# Changing a minibinder against a protein methyltransferase

The target is methylated-DNA--[protein]-cysteine S-methyltransferase from Methanomicrobia.

Target sequence: MDESETFQEAVLKLVMRIPKGRVTTYGSIATEIKGSVHAARAVGQALARNPRPGVIPCHRVVRSDGDVGGYSRGIAKKIELLRAEGIEIEGRRVKNINEVLFQFSSFSSVETG

Starting binder sequence: SLREMLRKLLSADDKQDILNILYFALAMLEELEENADAEKAEEIEFIADILDEIIEIVANDGDNEEFKRLVNEAMRKLEELEQ

Predicted starting complex, target first:
């Protein structure tokens, strides 16, 4: 987060790693960037201004309580995209979010410095 | 500091620079809120709401005078909080 990378760039870089059929949370991204789940609101603001929503899959970021959250092309479109990827959604909530949750670097030989 | 970061908004020219300062400031407020008692946390949340509004103005090329007013209001409330 220094002179080489902006906050939004860091957020979008992580979003690119979320595989099709999986989701992560705003808090999980916040933890990866700042070491704290409490930056989730800032992550959400950065994602709302994603310059390439068809390429960078910000629709795969949802709230920790399972609510799908916002999307630049509307919530209905977000739900449509998630369902097309095989994610079960009831109302506005991801069913069984823990079954589709993507965890960043749960263990990886390239993760730590 | 957070107030110094917000002060930079008043002299910044680049939209993306302004937005990223705001994202980072919001992240700092969220961290501060977690470590605050309930009364302070509510005040911090109000300041975060102001930052959300500033972000919307900047993102939508909105009114510059409203931008300045809200930035100054956020800084004033932060100063009160830090006392």
């Amino acid at each position: 987060m220094d002179e080489s990378e902006t906050f939004q760039e860091a957020v979008l870089k992580l979003v690119m790693r979320i595989p099709k059929g999986r989701v992560t949370t705003y808090g999980s991204i916040a933890t990866e960037i700042k070491g704290s789940v409490h930056a989730a609101r800032a992550v959400g603001q950065a994602l709302a201004r994603n310059p390439r929503p068809g390429v960078i899959p910000c629709h795969r970021v949802v709230r920790s309580d399972g609510d799908v959250g916002g999307y630049s092309r509307g919530i209905a479109k977000k739900i449509e995209l998630l369902r097309a990827e095989g994610i079960e959604i009831e109302g506005r909530r991801v069913k069984n979010i823990n079954e589709v949750l993507f965890q960043f670097s749960s263990f990886s030989s390239v993760e730590t410095g | 500091s957070l107030r110094e970061m917000l002060r930079k908004l008043l002299s910044a020219d680049d939209k993306q620079d302004i937005l990223n300062i705001l994202y980072f400031a919001l992240a700092m407020l969220e961290e501060l809120e977690e470590n605050a008692d309930a009364e302070k946390a509510e005040e911090i949340e109000f300041i975060a709401d102001i930052l959300d509004e500033i972000i919307e103005i900047v993102a939508n090329d909105g009114d510059n005078e409203e931008f300045k007013r809200l930035v100054n209001e956020a800084m004033r409330k932060l100063e009160e909080l830090e006392q």

Every structure and every shift in binding here is predicted, not measured.

## Step 1: F24→W + L32→M

Is the F24→W + L32→M variant predicted to bind more tightly or loosely than the starting binder?

Prediction: More tightly. On the binder's second helix, F24 only grazes target F7 and K34, whereas the larger tryptophan rests against both and reaches target I33. Binder E31 gains a salt bridge to target K34, though binder N20 loses a hydrogen bond to target Q8 and binder Y23 leaves target R49. Position 32 makes no lasting contact, so tryptophan is the likelier contributor. Both changes enter the parent sequence, on which further steps build.

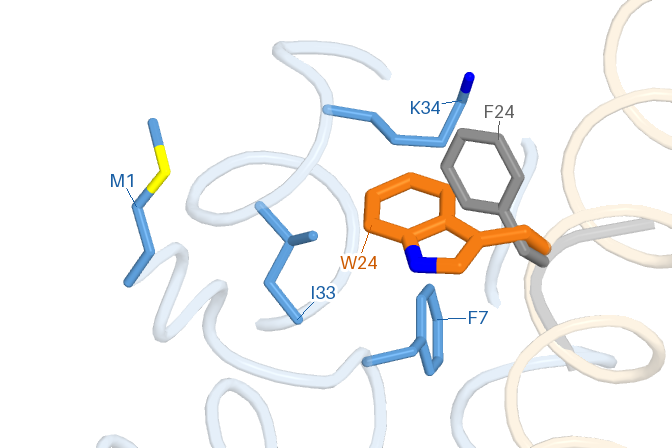
F24→W, with the old side chain gray, the new one orange, and target residues including F7, I33 and K34 blue. The close-ups each come from a single predicted structure, whose polar contacts are dashed; the text goes by what most predictions agree on, which may be fewer bonds.

## Step 2: W24→L + A48→P

Is modelled binding impaired by W24→L + A48→P?

Prediction: Yes, impaired. Leucine loses target I33 and only brushes F7 and K34, while proline, in the binder's third helix, meets target R41 more closely. Binder E31 and E45 lose their salt bridges. Lost aromatic surface or helix strain from proline could be responsible.

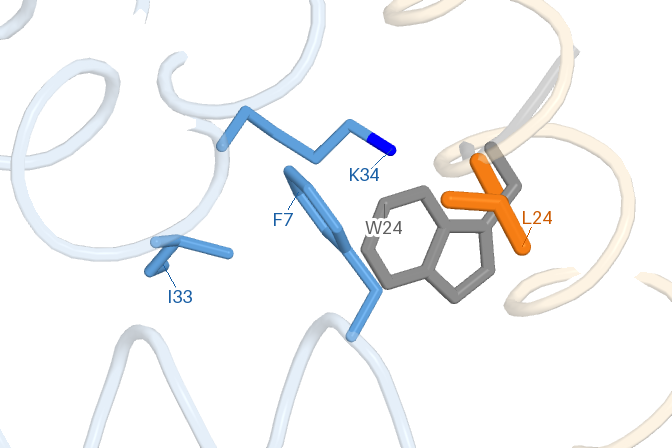
W24→L beside target F7, I33 and K34.

## Step 3: N20→D + E45→R

Any predicted binding penalty from N20→D + E45→R?

Prediction: None to speak of, and no bonus either. Like asparagine, the similarly shaped aspartate touches target T6 and hydrogen-bonds to the target's F7 backbone. Arginine gives up binder E45's salt bridge to target R41, which therefore seems dispensable. Neither change is kept.

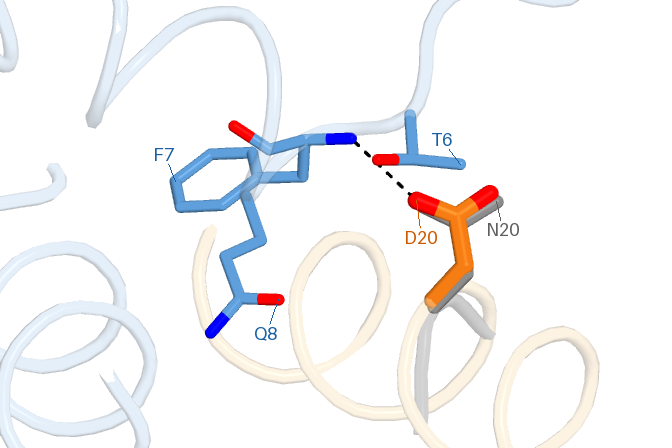
N20→D beside target T6, F7 and Q8.

## Step 4: Y23→L + D52→A

Is Y23→L + D52→A expected to make a weaker binder?

Prediction: Yes, weaker. Leucine keeps tyrosine's contacts with target F7, Q45 and A46 but misses Q8. Alanine cannot form aspartate's salt bridge to target R41 or hydrogen bond to target Q45, and binder E45's bridge also goes. Either change could matter.

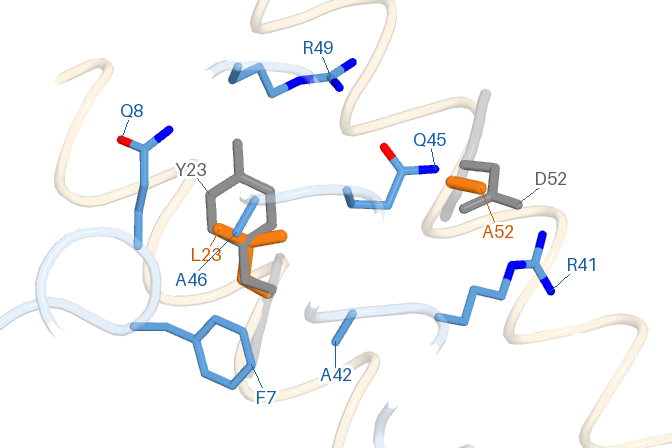
Y23→L + D52→A with target F7, Q8, R41 and Q45.

## Step 5: A59→Q

Does A59→Q cost anything in computed binding?

Prediction: Yes, a great deal. This third-helix alanine sits against target R49, and with glutamine no reliable bound arrangement emerges. The longer side chain may not fit.

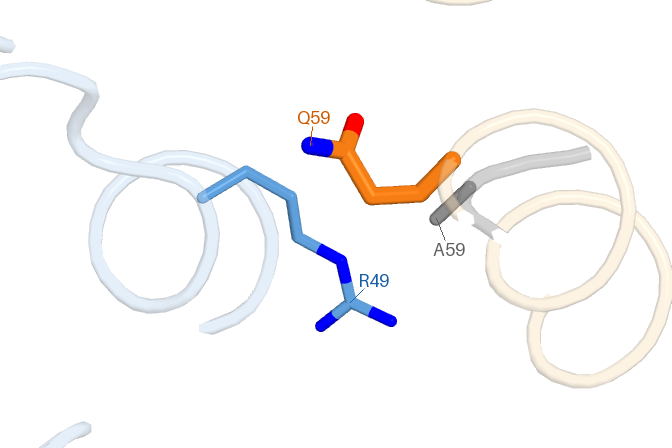
A59→Q beside target R49.

## Step 6: A48→N + A59→N

Relative to the parent sequence, is A48→N + A59→N modelled as a tighter or looser binder?

Prediction: Far looser. The alanines lie near target R41 and against target R49, respectively, and the variant cannot be placed with confidence. Crowding at binder position 59 would fit step 5, though asparagine also suits helices poorly.

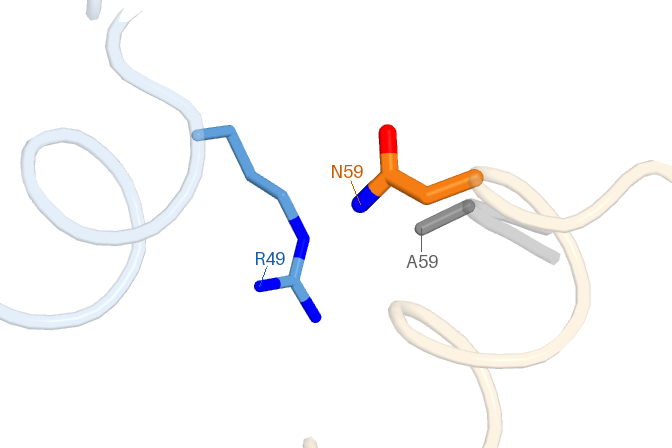
A59→N beside target R49.

## Step 7: L26→M + E30→D

Does L26→M + E30→D impair predicted binding?

Prediction: Yes, severely, leaving the complex uncertain. In the parent sequence, L26 lies against target R41, A42 and Q45, while binder E30 hydrogen-bonds to the backbone of target A40, R41 and A42. These begin a helix, where exposed amides welcome a negative charge. Aspartate may be too short to reach them, although methionine could also contribute.

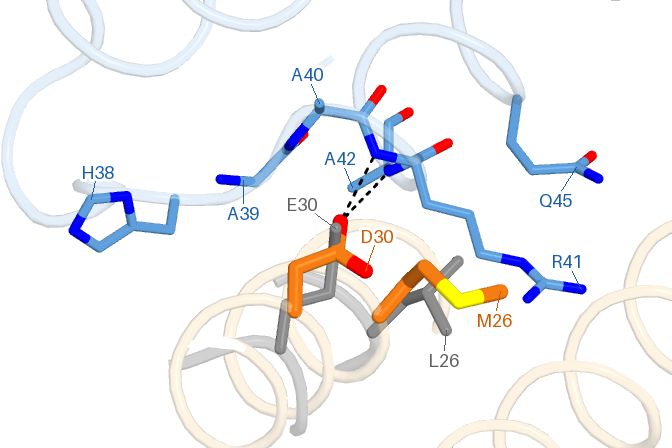
L26→M + E30→D with target H38 through A42 and Q45.

## Step 8: L26→D + A48→E

Is a binding penalty expected from L26→D + A48→E?

Prediction: Yes, a heavy one. Both positions neighbor the positive target R41, yet adding acids yields no dependable binding geometry. Burying a charge where leucine meets target A42 is a plausible cause.

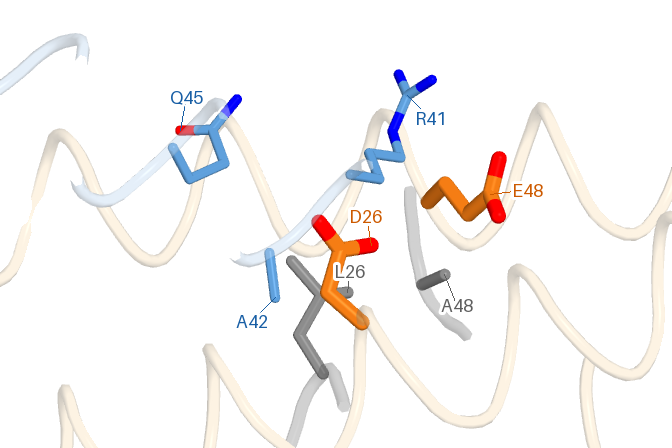
L26→D + A48→E with target R41, A42 and Q45.

## Step 9: E30→Y + D52→M

Does E30→Y + D52→M weaken modelled binding?

Prediction: Yes, greatly, and the binder's placement becomes unclear. The changes remove the carboxylates that cap the target helix and pair with target R41. Neither replacement offers that charge, which probably matters, but their effects cannot be separated.

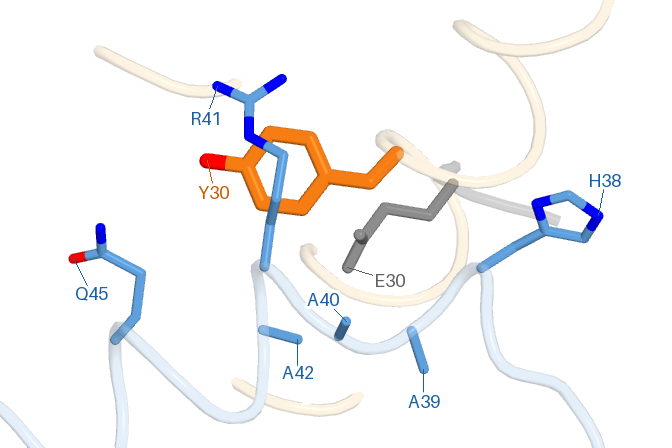
E30→Y beside target H38 through A42.

## Step 10: M28→D

Does M28→D cost any predicted binding?

Prediction: No, it gains binding. Methionine at this second-helix position has no consistent target partner, whereas aspartate forms a salt bridge with target K34. That charge pairing likely explains the gain, and D28 joins the parent sequence.

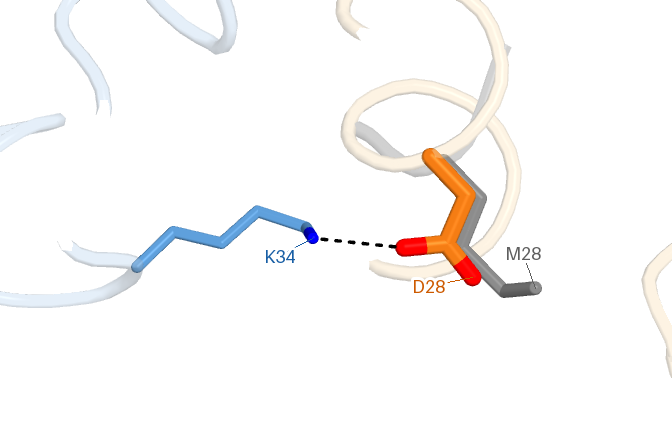
M28→D beside target K34.

## Step 11: Q16→N + E30→Q

Is computed binding tighter or looser with Q16→N + E30→Q?

Prediction: Much looser. Binder position 16 loses a faint contact with target Q8. Glutamine at 30 hydrogen-bonds to the target backbone at H38 and A42, but loses glutamate's bonds to A40 and R41. A neutral amide appears to cap this helix poorly, though that change is not isolated.

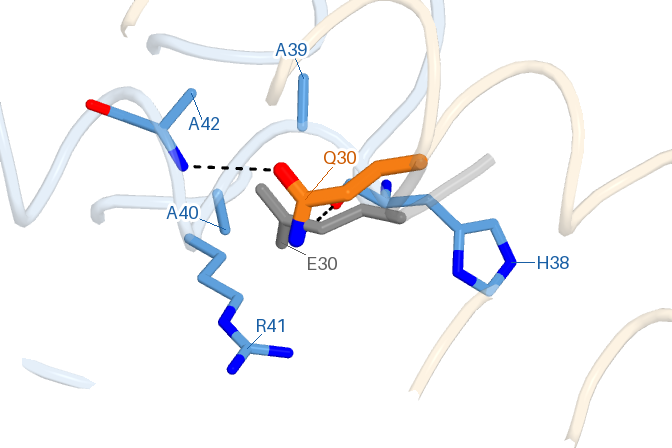
E30→Q beside target H38 through A42.

## Step 12: N20→P + E34→N

Is binding expected to suffer from N20→P + E34→N?

Prediction: Yes, badly, with no trustworthy model of the complex. Proline cannot supply binder N20's hydrogen bond to the target's F7 backbone and may distort the second helix. Replacing binder E34, which touches target H38, could add to the loss.

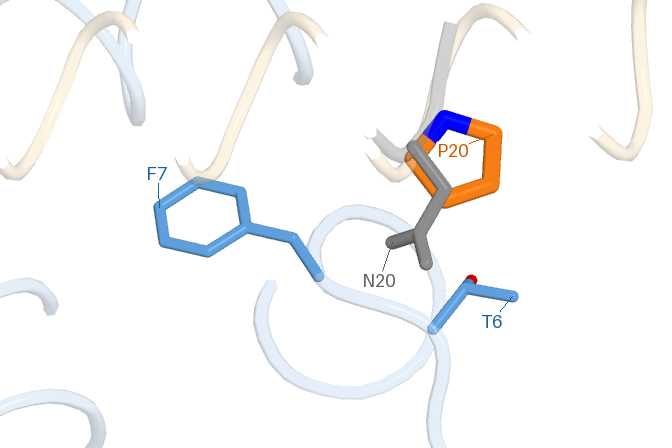
N20→P beside target T6 and F7.

## Step 13: W24→Y + E34→L

Any modelled binding penalty from W24→Y + E34→L?

Prediction: Yes, a large one. Tyrosine keeps target F7 and K34 but loses I33, and binder E31 loses its bridge to target K34. Leucine still touches target H38, and binder A27 gains contact with target A39. These modest shifts do not fully explain the drop.

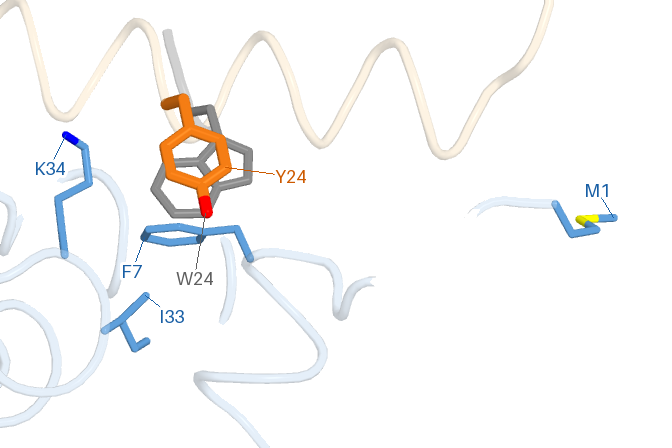
W24→Y beside target F7, I33 and K34.

## Step 14: Y23→R + A48→S

Is Y23→R + A48→S predicted to give a weaker binder?

Prediction: Yes, far weaker, with no convincing fit to the target. Binder Y23 nestles among target F7, Q8, Q45 and A46, a partly nonpolar patch that may reject charged arginine. The share due to serine, near target R41, is unknown.

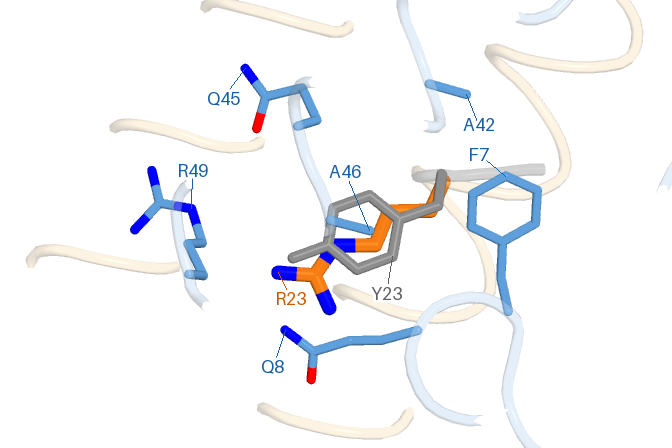
Y23→R among target F7, Q8, Q45 and A46.

## Step 15: L26→V + I55→L

Does L26→V + I55→L cost anything in modelled binding?

Prediction: Yes, some binding is lost. Position 26 still meets target R41 and A42, and position 55 still meets target Q45. Binder A59 loses touch with target R49, while binder E34 gains a hydrogen bond to target H38. Altered side-chain branching may spoil the fit.

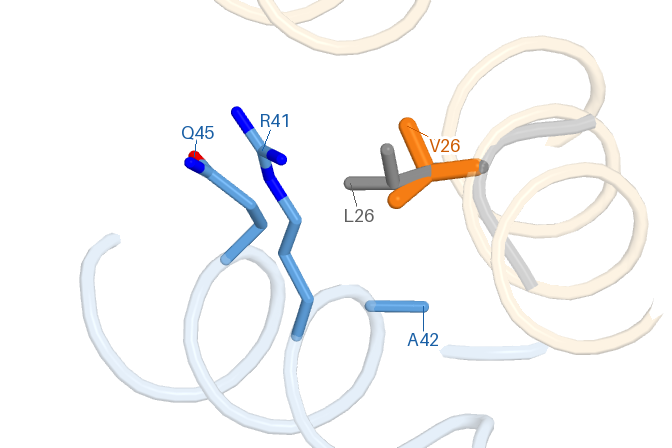
L26→V beside target R41, A42 and Q45.

## Step 16: E34→A + A48→M

Is E34→A + A48→M predicted to bind more tightly or loosely than the parent sequence?

Prediction: More tightly. Alanine preserves the contact with target H38, and methionine lies against target R41, which binder A48 only skims. Covering arginine's hydrocarbon stem may help, as may alanine's preference for helices. Both changes are carried forward.

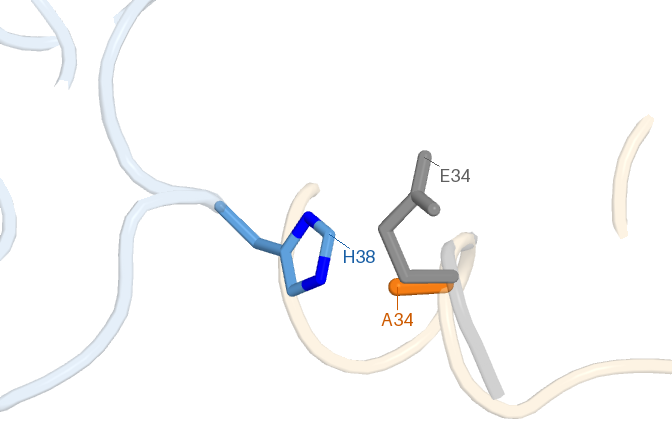
E34→A beside target H38.

## Step 17: Y23→T + L26→K

Is computed binding impaired by Y23→T + L26→K?

Prediction: Yes, sharply, and no clear docking position remains. Threonine removes the ring that meets target F7 and A46, while lysine puts a positive charge beside target R41. Lost packing and repulsion are both plausible.

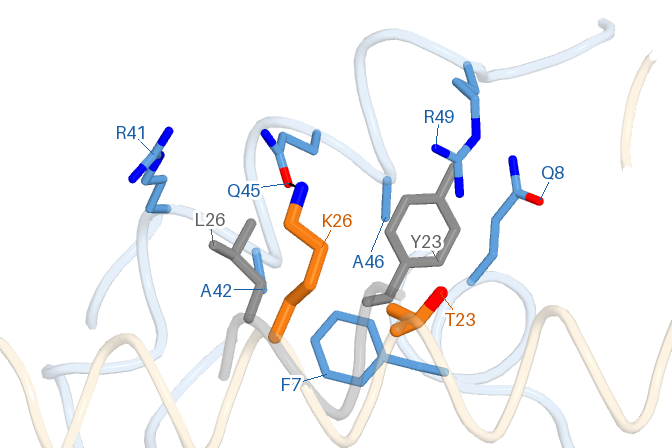
Y23→T + L26→K with target F7, R41, Q45 and A46.

## Step 18: L26→H + E30→D

Does L26→H + E30→D carry a predicted binding penalty?

Prediction: Yes, a steep one. Histidine retains target R41 and A42 but loses Q45. Aspartate touches only target H38 and makes none of glutamate's backbone hydrogen bonds, supporting the idea that length matters at binder position 30.

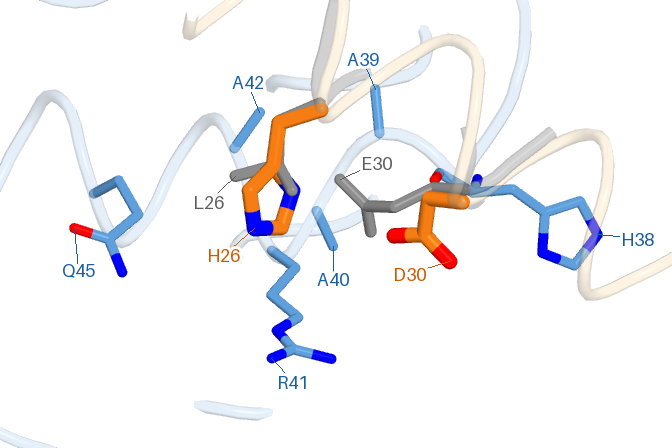
L26→H + E30→D with target H38 through A42 and Q45.

## Step 19: N20→V

Is N20→V expected to weaken binding?

Prediction: Yes, greatly, leaving the bound structure in doubt. Asparagine touches target T6 and hydrogen-bonds to the target's F7 backbone, a bond valine's side chain cannot make. Since aspartate keeps it and is tolerated, a hydrogen-bond acceptor seems important here.

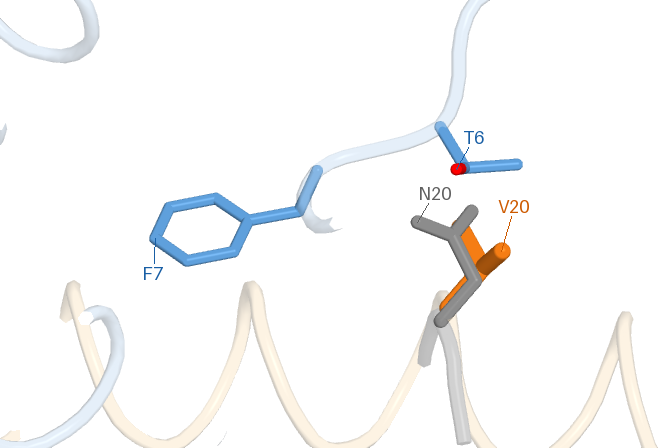
N20→V beside target T6 and F7.

## What this target wants from a binder

The best design, from step 16, carries F24→W + M28→D + L32→M + E34→A + A48→M. It is predicted to bind far better than the start, with a confidently modelled interface.

Final sequence: SLREMLRKLLSADDKQDILNILYWALADLEEMEANADAEKAEEIEFIMDILDEIIEIVANDGDNEEFKRLVNEAMRKLEELEQ

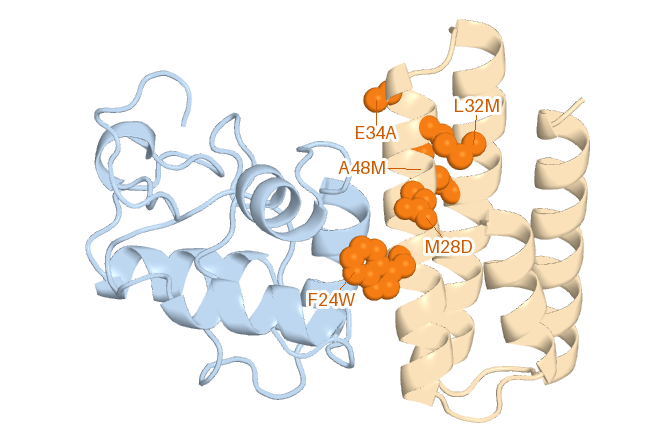
The final complex, with the target pale blue, the binder pale orange, and side chains that differ from the start as orange spheres.

On the binder's second helix, the predictions favor asparagine or aspartate at 20 and glutamate at 30 to engage the target backbone. Between them, Y23, W24 and L26 supply aromatic and nonpolar packing around target F7 and A42, while binder D28 and E31 pair with target K34.

On the third helix, they favor keeping the acids D49 and D52 facing target R41, and binder I55, E56 and a small A59 facing target R49. Binder M48 is favored together with A34.

The predictions argue against valine or proline at 20, smaller residues at 23 or 24, charge at 26, a shorter or neutral residue at 30, and larger amides at 59. Most of these warnings rest on paired changes; only N20→V and A59→Q are isolated.